Researcher: The target is Group-Specific protein, from bacteria.

Target sequence: MKTYTGFEAIERMKTNWIKEKNDFFAHTLKKGKHEVFGISSQRIVPSAIGMNFFFENEFVDYEKPLNLEYGEMFVMESSNGKWYGILKEETQTKYYLIMGLKVGEYRFYENGCSFKRYQGRTFRKATDEELEEFERFMVFYKKDRKMDEFKLGDICEREDVLYKVVVQTEDNKFEGVLGCVAINEKDTPVKYFPVKSMELQFCVEDMVG

Starting minibinder sequence: SLENAYRLAEAYMRKSFVAELRKKVGDPEEVRRMILQYGKENPSISLRIAKQLADALVRNIRAYLARRAQ

The predicted pose of the binder on its target:
């Protein structure tokens, strides 16, 4: 659809794979490293191509197939936001999911959910940060808590130290700060930490007595 | 409370090991030594957290023993 040559091609392939229209090799230039992908073999192949190649030829975007396995986390993005999905089964028109999560709103979907493939949606593997966010959501979800919902008396962890939540100073959600004391200290001043830096370990409602 | 200290320990240590700790409630220093040794042998728990759990549990054990002695 859109074509690139010369400097346009070089700039485009810093963030995307590109290929000649009827060619079987795609190119990228990530972190200054030119890589060539064999489309038939689906493998990175050796390259001795000089930069003049990109001034002498015309290129289009190439979208490498996303290779997902059962249970693998991936990301769908659109103009309407970002979703996480755990793959159940892939067809030509859909990704069927074990579970899905609308990011930002943290709306969770179990069973019977899917992502349809169509123009305007992009699909990619999750980054480590996105995986951590999903795993964090699941910790709260499994404890019947909203994302980042801490309560007074909870035990949480930060940088290998266990704390008890003793003050909630932010009225406006679980994204503020928490007032904490280390569980093995009795008369220490309350320390204040960002909610997002805390890992929920033991909910107050699960305590006895 | 003492029970909550044991249950917190169960979140980090095997339930069978915490069961052994419960049998040693009369000897808080032995409980401390057992937890610290567990932390040295089991890299899945950091030694810092093991120390915190030991401190909290020993404190609750000592409070329990003091109440029982009266």
């Amino acid at each position: 659809m859109k074509t690139y040559t010369g400097f346009e091609a070089i700039e485009r392939m810093k963030t995307n794979w590109i290929k000649e229209k009827n060619d079987f090799f795609a190119h990228t230039l990530k972190k200054g490293k030119h890589e060539v992908f064999g489309i038939s073999s689906q493998r990175i192949v050796p390259s001795a191509i000089g930069m003049n190649f990109f001034f002498e030829n015309e290129f289009v975007d190439y979208e490498k197939p996303l290779n997902l396995e059962y249970g693998e986390m991936f990301v769908m993005e659109s103009s309407n936001g970002k979703w996480y999905g755990i793959l159940k089964e892939e067809t030509q028109t859909k990704y069927y999911l074990i579970m899905g999560l609308k990011v930002g709103e943290y709306r969770f979907y179990e069973n019977g959910c899917s992502f349809k493939r169509y123009q305007g949606r992009t699909f990619r593997k999750a980054t480590d940060e996105e995986l951590e966010e999903f795993e964090r959501f699941m910790v709260f979800y499994k404890k019947d808590r909203k994302m980042d919902e801490f309560k007074l008396g909870d035990i949480c962890e930060r940088e290998d130290v266990l704390y008890k939540v003793v003050v909630q100073t932010e009225d406006n959600k679980f994204e503020g700060v928490l007032g904490c004391v280390a569980i093995n200290e009795k008369d220490t001043p309350v320390k204040y930490f960002p909610v997002k830096s805390m890992e929920l370990q033991f909910c107050v409602e699960d305590m006895v007595g | 409370s003492l029970e909550n200290a044991y249950r917190l320990a169960e979140a980090y240590m095997r339930k069978s090991f915490v069961a052994e700790l419960r049998k040693k409630v009369g000897d808080p220093e032995e409980v401390r030594r057992m937890i610290l040794q567990y932390g040295k042998e089991n890299p899945s728990i950091s030694l810092r957290i093991a120390k915190q759990l030991a401190d909290a549990l020993v404190r609750n054990i000592r409070a329990y023993l003091a109440r029982r002695a009266q």

Modeller: All structures and binding effects here are computed estimates that would need confirming by experiment.

Researcher: What is your best estimate of whether the binder substitution R7M strengthens, weakens or preserves binding?

Modeller: Preserves it, by this estimate. In the binder's first helix, R7 rests against target F202 and hydrogen-bonds to the backbone of target D206. Methionine gives up the bond but keeps the F202 contact, suggesting that the bond adds little. The starting sequence remains the working design.

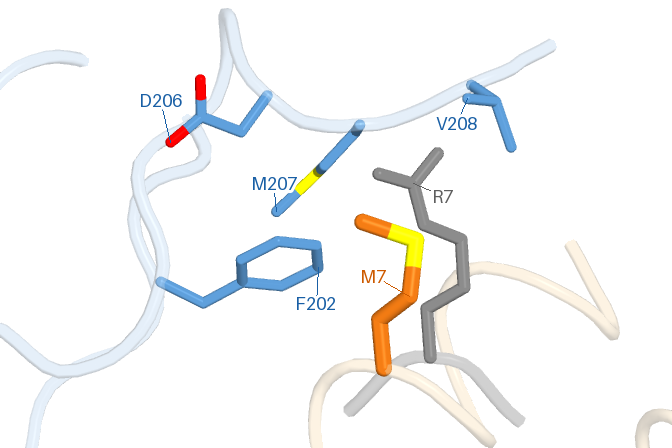
R7M is shown near target F202, D206, M207 and V208, with the old side chain gray, the new one orange and target residues blue. These views use one predicted model apiece and draw its polar contacts as dashes; a bond that most other predictions lack is treated as absent in the text.

Researcher: Compared with the working design, does A56Y/R59E have improved predicted binding?

Modeller: Yes, predicted binding improves. Both positions lie in the binder's fourth helix. A56 has no steady contact, whereas the larger tyrosine reaches target I183. R59 only grazes target N184, while glutamate also brushes target K186, whose positive charge should suit it. Binder Y12 gains a hydrogen bond to target E157 as well. Neither substitution can take the credit alone, and both are carried forward.

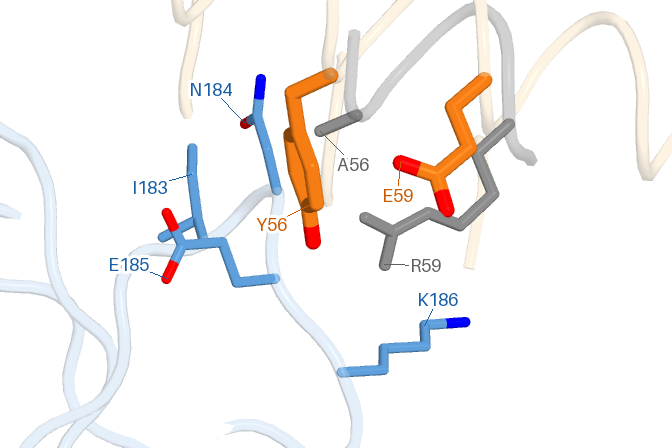
A56Y/R59E is shown with target I183, N184, E185 and K186.

Researcher: Would the K51E variant be expected to outcompete the working design for the target?

Modeller: Yes, on this prediction it plausibly would. Neither side chain at this fourth-helix position steadily touches the target. Elsewhere, binder D55 gains a hydrogen bond to target N184, and binder I49 loses contact with target V161. The effect may be indirect, through charge or a shift in how the helix sits, but the contacts don't settle it. K51E joins the working design.

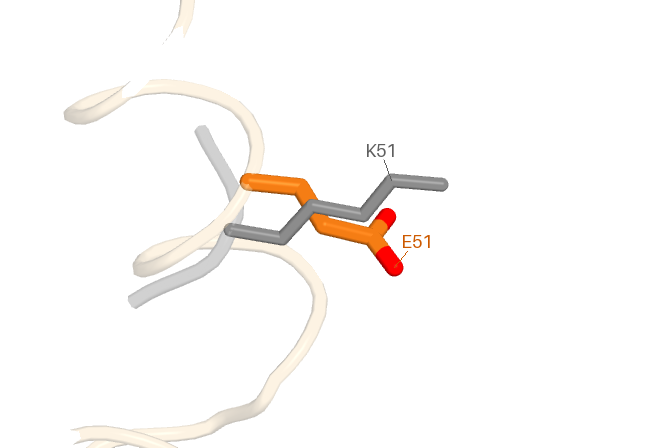
K51E is shown with no target residue close enough to be drawn.

Researcher: Is modelled binding gained or reduced with Q52D?

Modeller: Greatly reduced, in the model. From the fourth helix, binder Q52 nestles against target V161, L162, I183 and N184, hydrogen-bonding to N184 and the L162 backbone. With aspartate, no reliable bound arrangement emerges. Being shorter, charged and without an amide to donate hydrogen bonds, it probably cannot reproduce that network. Q52 stays.

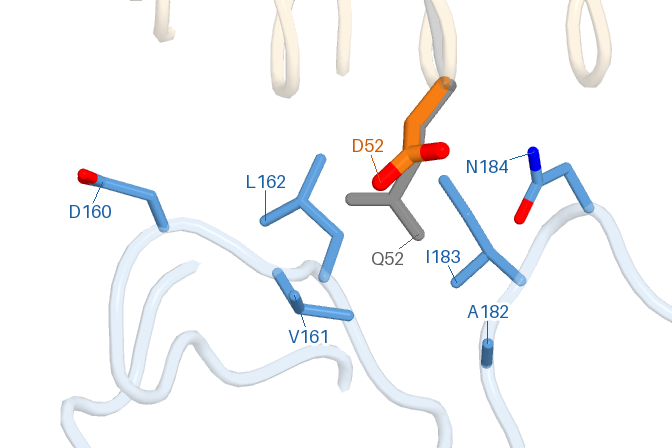
Q52D is laid onto the earlier design's pose, beside target V161, L162, I183 and N184.

Researcher: Any predicted binding penalty from A11K?

Modeller: None; it's a predicted bonus. Alanine at this first-helix position makes no lasting contact, while lysine lies against target Q201 and F202. No salt bridge appears, so the benefit plausibly comes from its long hydrocarbon stem covering more surface. A11K is carried forward.

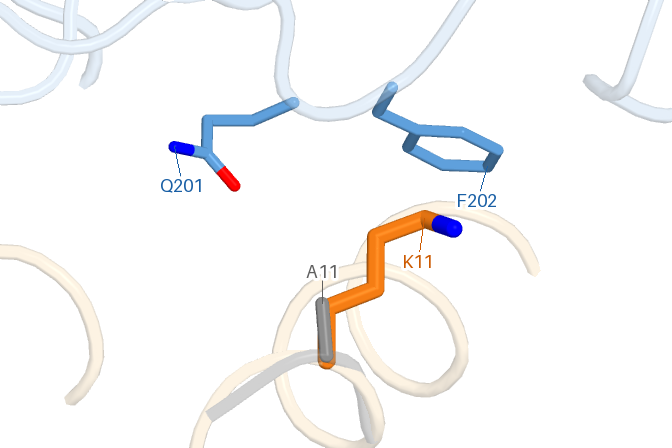
A11K is shown with target Q201 and F202.

Researcher: Does K11Q/Y12F leave the computed affinity intact?

Modeller: No, computed affinity drops sharply. Glutamine only skims target Q201 and F202, where lysine sits snugly. Next door, phenylalanine keeps tyrosine's contacts with target L162 and Q201, but lacks the hydroxyl that bonds to target E157 and Q201. Binder I49 also loses touch with target E157, and binder D55 with target N184. The blame can't be divided between the two substitutions, and neither is kept.

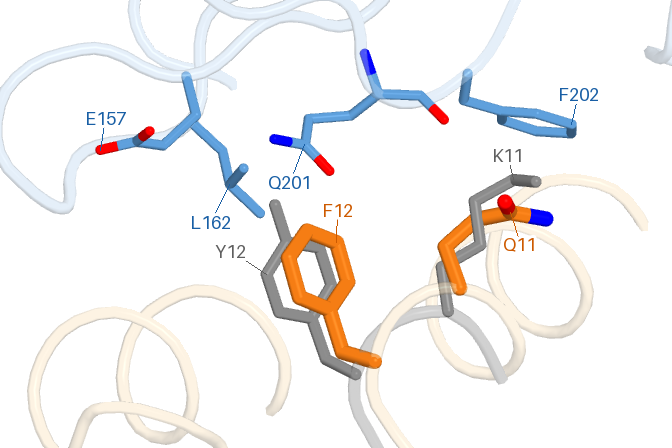
K11Q/Y12F is shown with target E157, L162, Q201 and F202.

Researcher: By your best estimate, does S1L/Y12H strengthen, weaken or preserve binding?

Modeller: Preserves it, by this estimate. At the binder's tip, serine grazes target V208, and leucine grazes both V208 and G209. Histidine keeps tyrosine's contact with target L162, but loses the packing against target Q201 and both hydrogen bonds. Binder I49 again parts from target E157. Unless leucine compensates, those bonds look dispensable, so their loss alone is unlikely to explain the previous step. The working design stands.

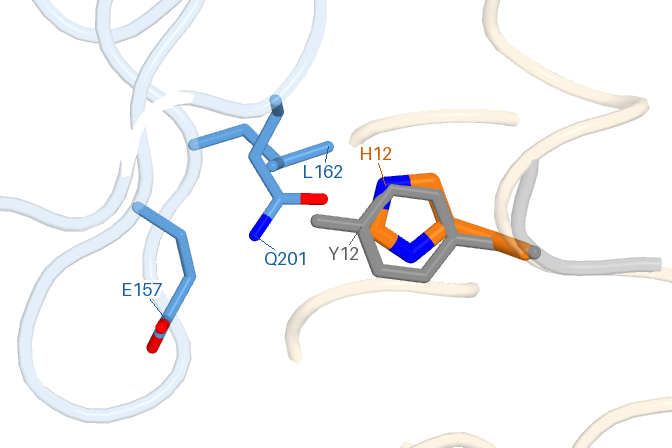
Y12H is shown with target E157, L162 and Q201.

Researcher: Against the working design, does the L53R version show improved predicted binding?

Modeller: No, predicted binding declines steeply. Binder L53, in the fourth helix, makes a hydrophobic contact with target L162, and the arginine variant can't be placed on the target with confidence. A long, charged side chain probably fits poorly in that nonpolar spot. L53 stays.

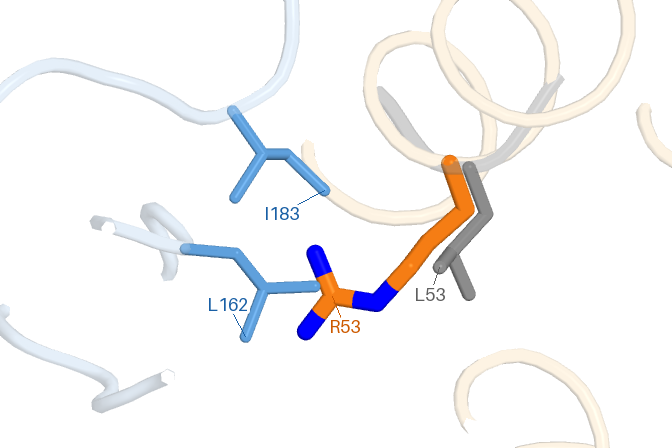
L53R is laid onto the earlier design's pose, near target L162 and I183.

Researcher: Would Q52L be expected to outcompete the working design?

Modeller: No, it would be expected to lose by a wide margin. Glutamine's close fit against target V161, L162, I183 and N184 gives way to an uncertain pose. Leucine is uncharged and roughly similar in size, but its side chain cannot hydrogen-bond. Together with Q52D, this points to a need for the amide, and glutamine is retained.

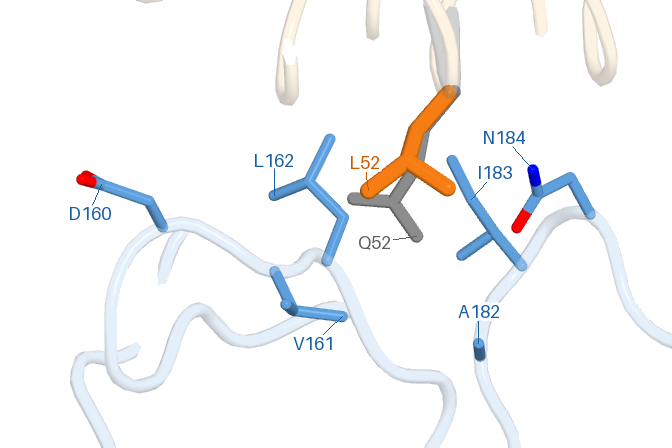
Q52L is laid onto the earlier design's pose, beside target V161, L162, I183 and N184.

Researcher: Is modelled binding gained or reduced with S46E?

Modeller: Neither; modelled binding is about unchanged. S46, in a binder loop, touches target D160. Glutamate keeps that contact while bringing two negative charges close together. Perhaps loop flexibility or surrounding water softens the repulsion. The substitution isn't adopted.

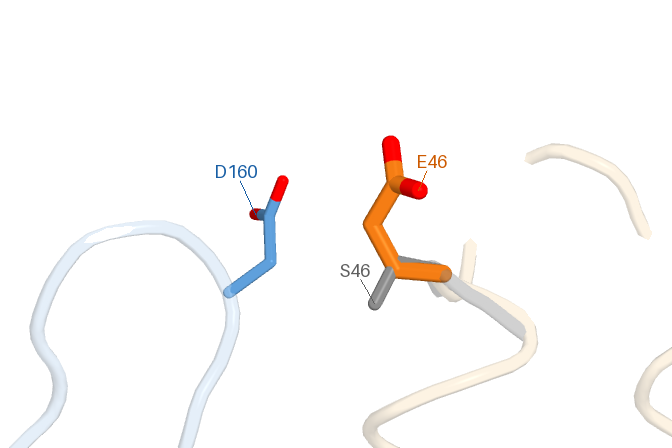
S46E is shown with target D160.

Researcher: Any predicted binding penalty from R48Y?

Modeller: Yes, a large predicted penalty. In the working design, R48 of the fourth helix only brushes target E159, D160 and V161, yet the tyrosine variant finds no convincing pose. Such light contacts don't explain so large an effect, though arginine's charge may attract that acidic patch from a distance. R48 stays.

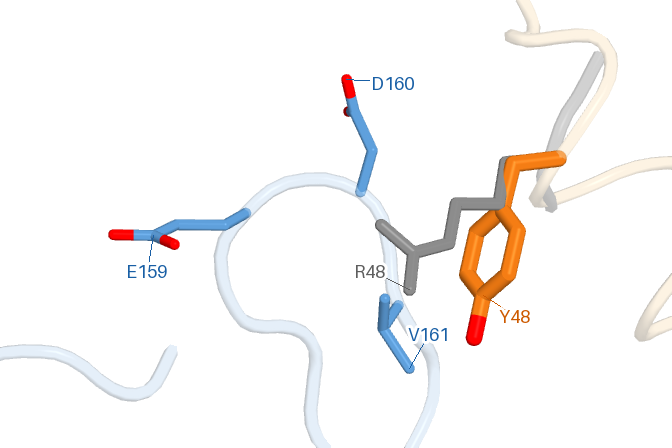
R48Y is laid onto the earlier design's pose, near target E159, D160 and V161.

Researcher: Does Q52M/E59D leave the computed affinity intact?

Modeller: No, computed affinity falls a long way. The working design has Q52's hydrogen bonds and a salt bridge from E59 to target K186, while the variant has no dependable placement. Methionine lacks the amide, and the shorter aspartate may reach the lysine less easily. The other steps at position 52 make Q52M the likelier cause, but this pair doesn't isolate it. Both are set aside.

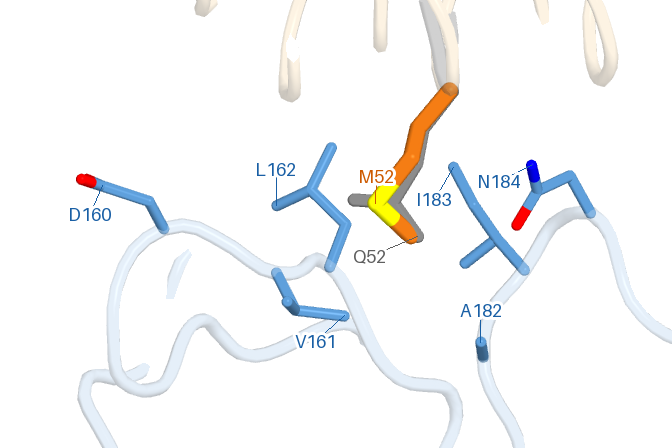
Q52M is laid onto the earlier design's pose, beside target V161, L162, I183 and N184.

Researcher: What is your estimate for R7W: does it strengthen, weaken or preserve binding?

Modeller: Preserves it, by this estimate. Tryptophan keeps arginine's contact with target F202, adds one with target V208 and loses the bond to the target's D206 backbone. As with methionine, covering F202 seems to be enough. The working design keeps R7.

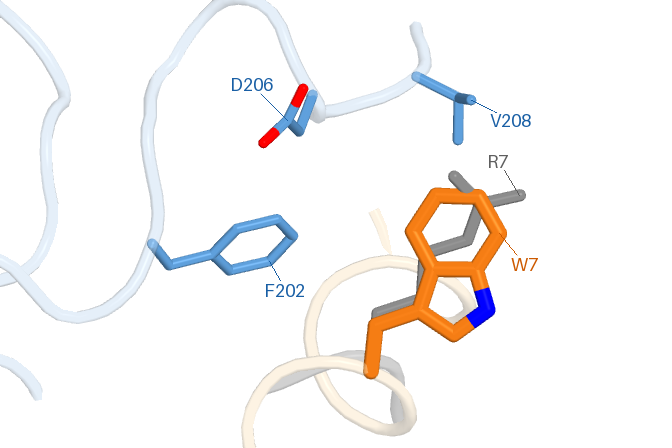
R7W is shown with target F202, D206 and V208.

Researcher: Compared with the working design, does S46L improve predicted binding?

Modeller: No, predicted binding declines. Leucine touches target D160 as serine does, but binder Y12 loses its bond to target E157 and its packing against target Q201, and binder I49 slips off E157. Since glutamate is tolerated here, size alone is an unlikely cause; a branched, nonpolar side chain may shift the loop. S46 stays.

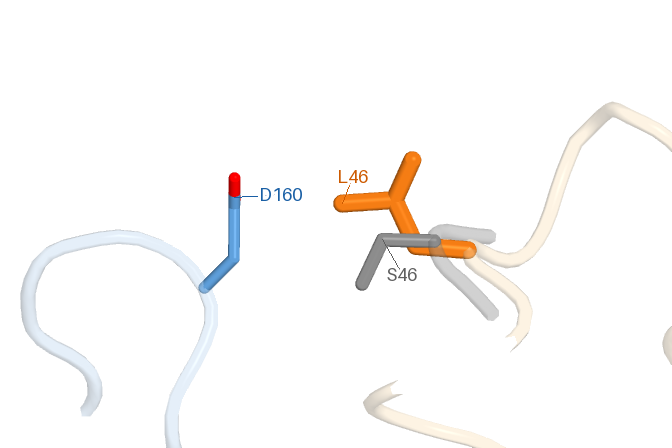
S46L is shown with target D160.

Researcher: Would the I49F variant be expected to outcompete the working design?

Modeller: No, it is predicted to lose badly. Binder I49, in the fourth helix, fits against target E157, D160 and L162, and phenylalanine keeps only the last two. Binder K11 also loses target F202, while binder Y12 loses its bond to target E157 and its packing against target Q201. The bulkier ring may push the first helix out of position. I49 is retained.

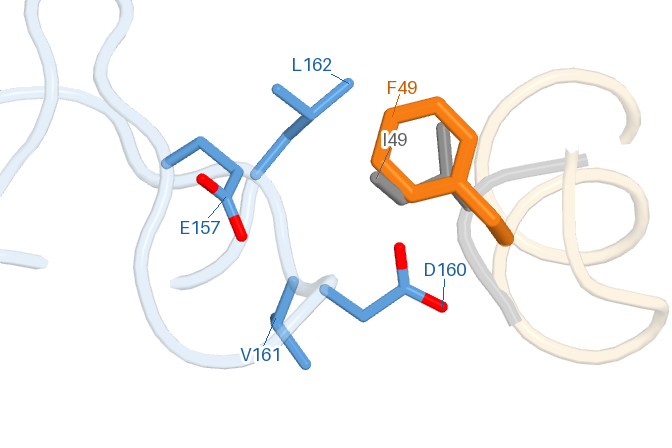
I49F is shown with target E157, D160, V161 and L162.

Researcher: Is modelled binding gained or reduced with N4L/R7I?

Modeller: Much reduced, in the model. In the first helix, leucine keeps asparagine's contact with target M207 and adds target F202, which isoleucine touches just as arginine does. However, the hydrogen bonds to the target backbone at V208 and D206 both vanish. Binder E3 also loses target V208, and binder L8 loses F202. Since other substitutions at position 7 are tolerated, N4's bond may be the important one, although isoleucine's branching could also hurt. Neither is kept.

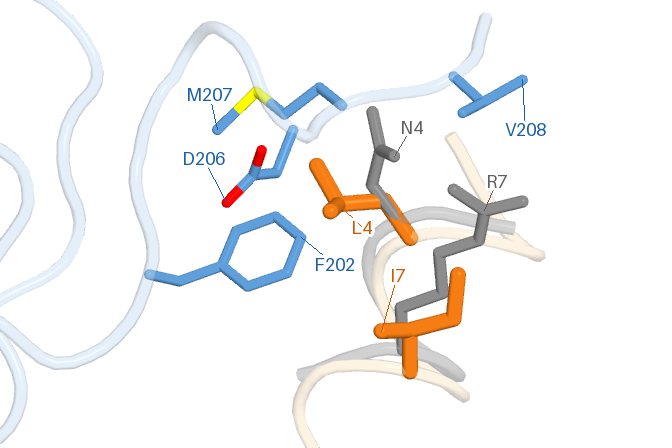
N4L/R7I is shown with target F202, D206, M207 and V208.

Researcher: Which design ranks best overall?

Modeller: The one carrying A11K/K51E/A56Y/R59E, which has a confidently modelled interface and is predicted to bind far better than the start.

Its sequence is: SLENAYRLAEKYMRKSFVAELRKKVGDPEEVRRMILQYGKENPSISLRIAEQLADYLVENIRAYLARRAQ

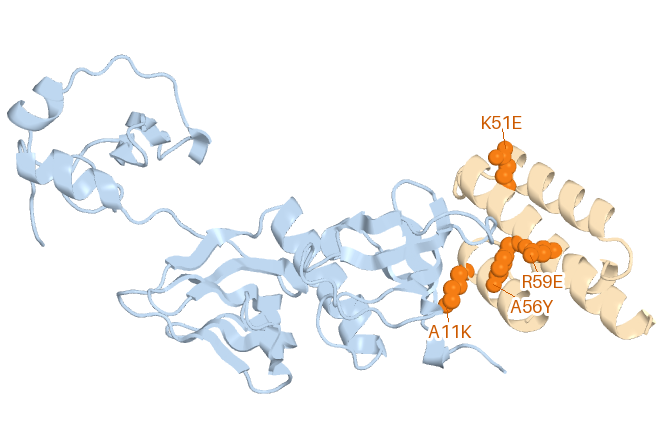
The whole final complex is shown with the target pale blue, the binder pale orange and the A11K/K51E/A56Y/R59E side chains as orange spheres.

Researcher: What does this target want from a binder?

Modeller: The predictions favor a close fit around target L162: glutamine at binder position 52 to bond with its backbone and with target N184, flanked by aliphatic side chains, isoleucine at 49 and leucine at 53. Along the same helix they favor arginine at 48 near the target's acidic loop, glutamate at 51, and aspartate at 55 facing target N184. Tyrosine at 56 and glutamate at 59, favored as a pair, meet target I183 and K186.

On the binder's first helix, they favor covering target F202 with leucine at 8 and lysine at 11, and probably keeping asparagine at 4. Position 7 accepts methionine or tryptophan, and histidine can replace tyrosine at 12, at least alongside S1L. They disfavor removing the amide at 52, putting arginine at 53, placing an aromatic ring at 48 or 49, and using leucine at 46, where serine and glutamate both serve.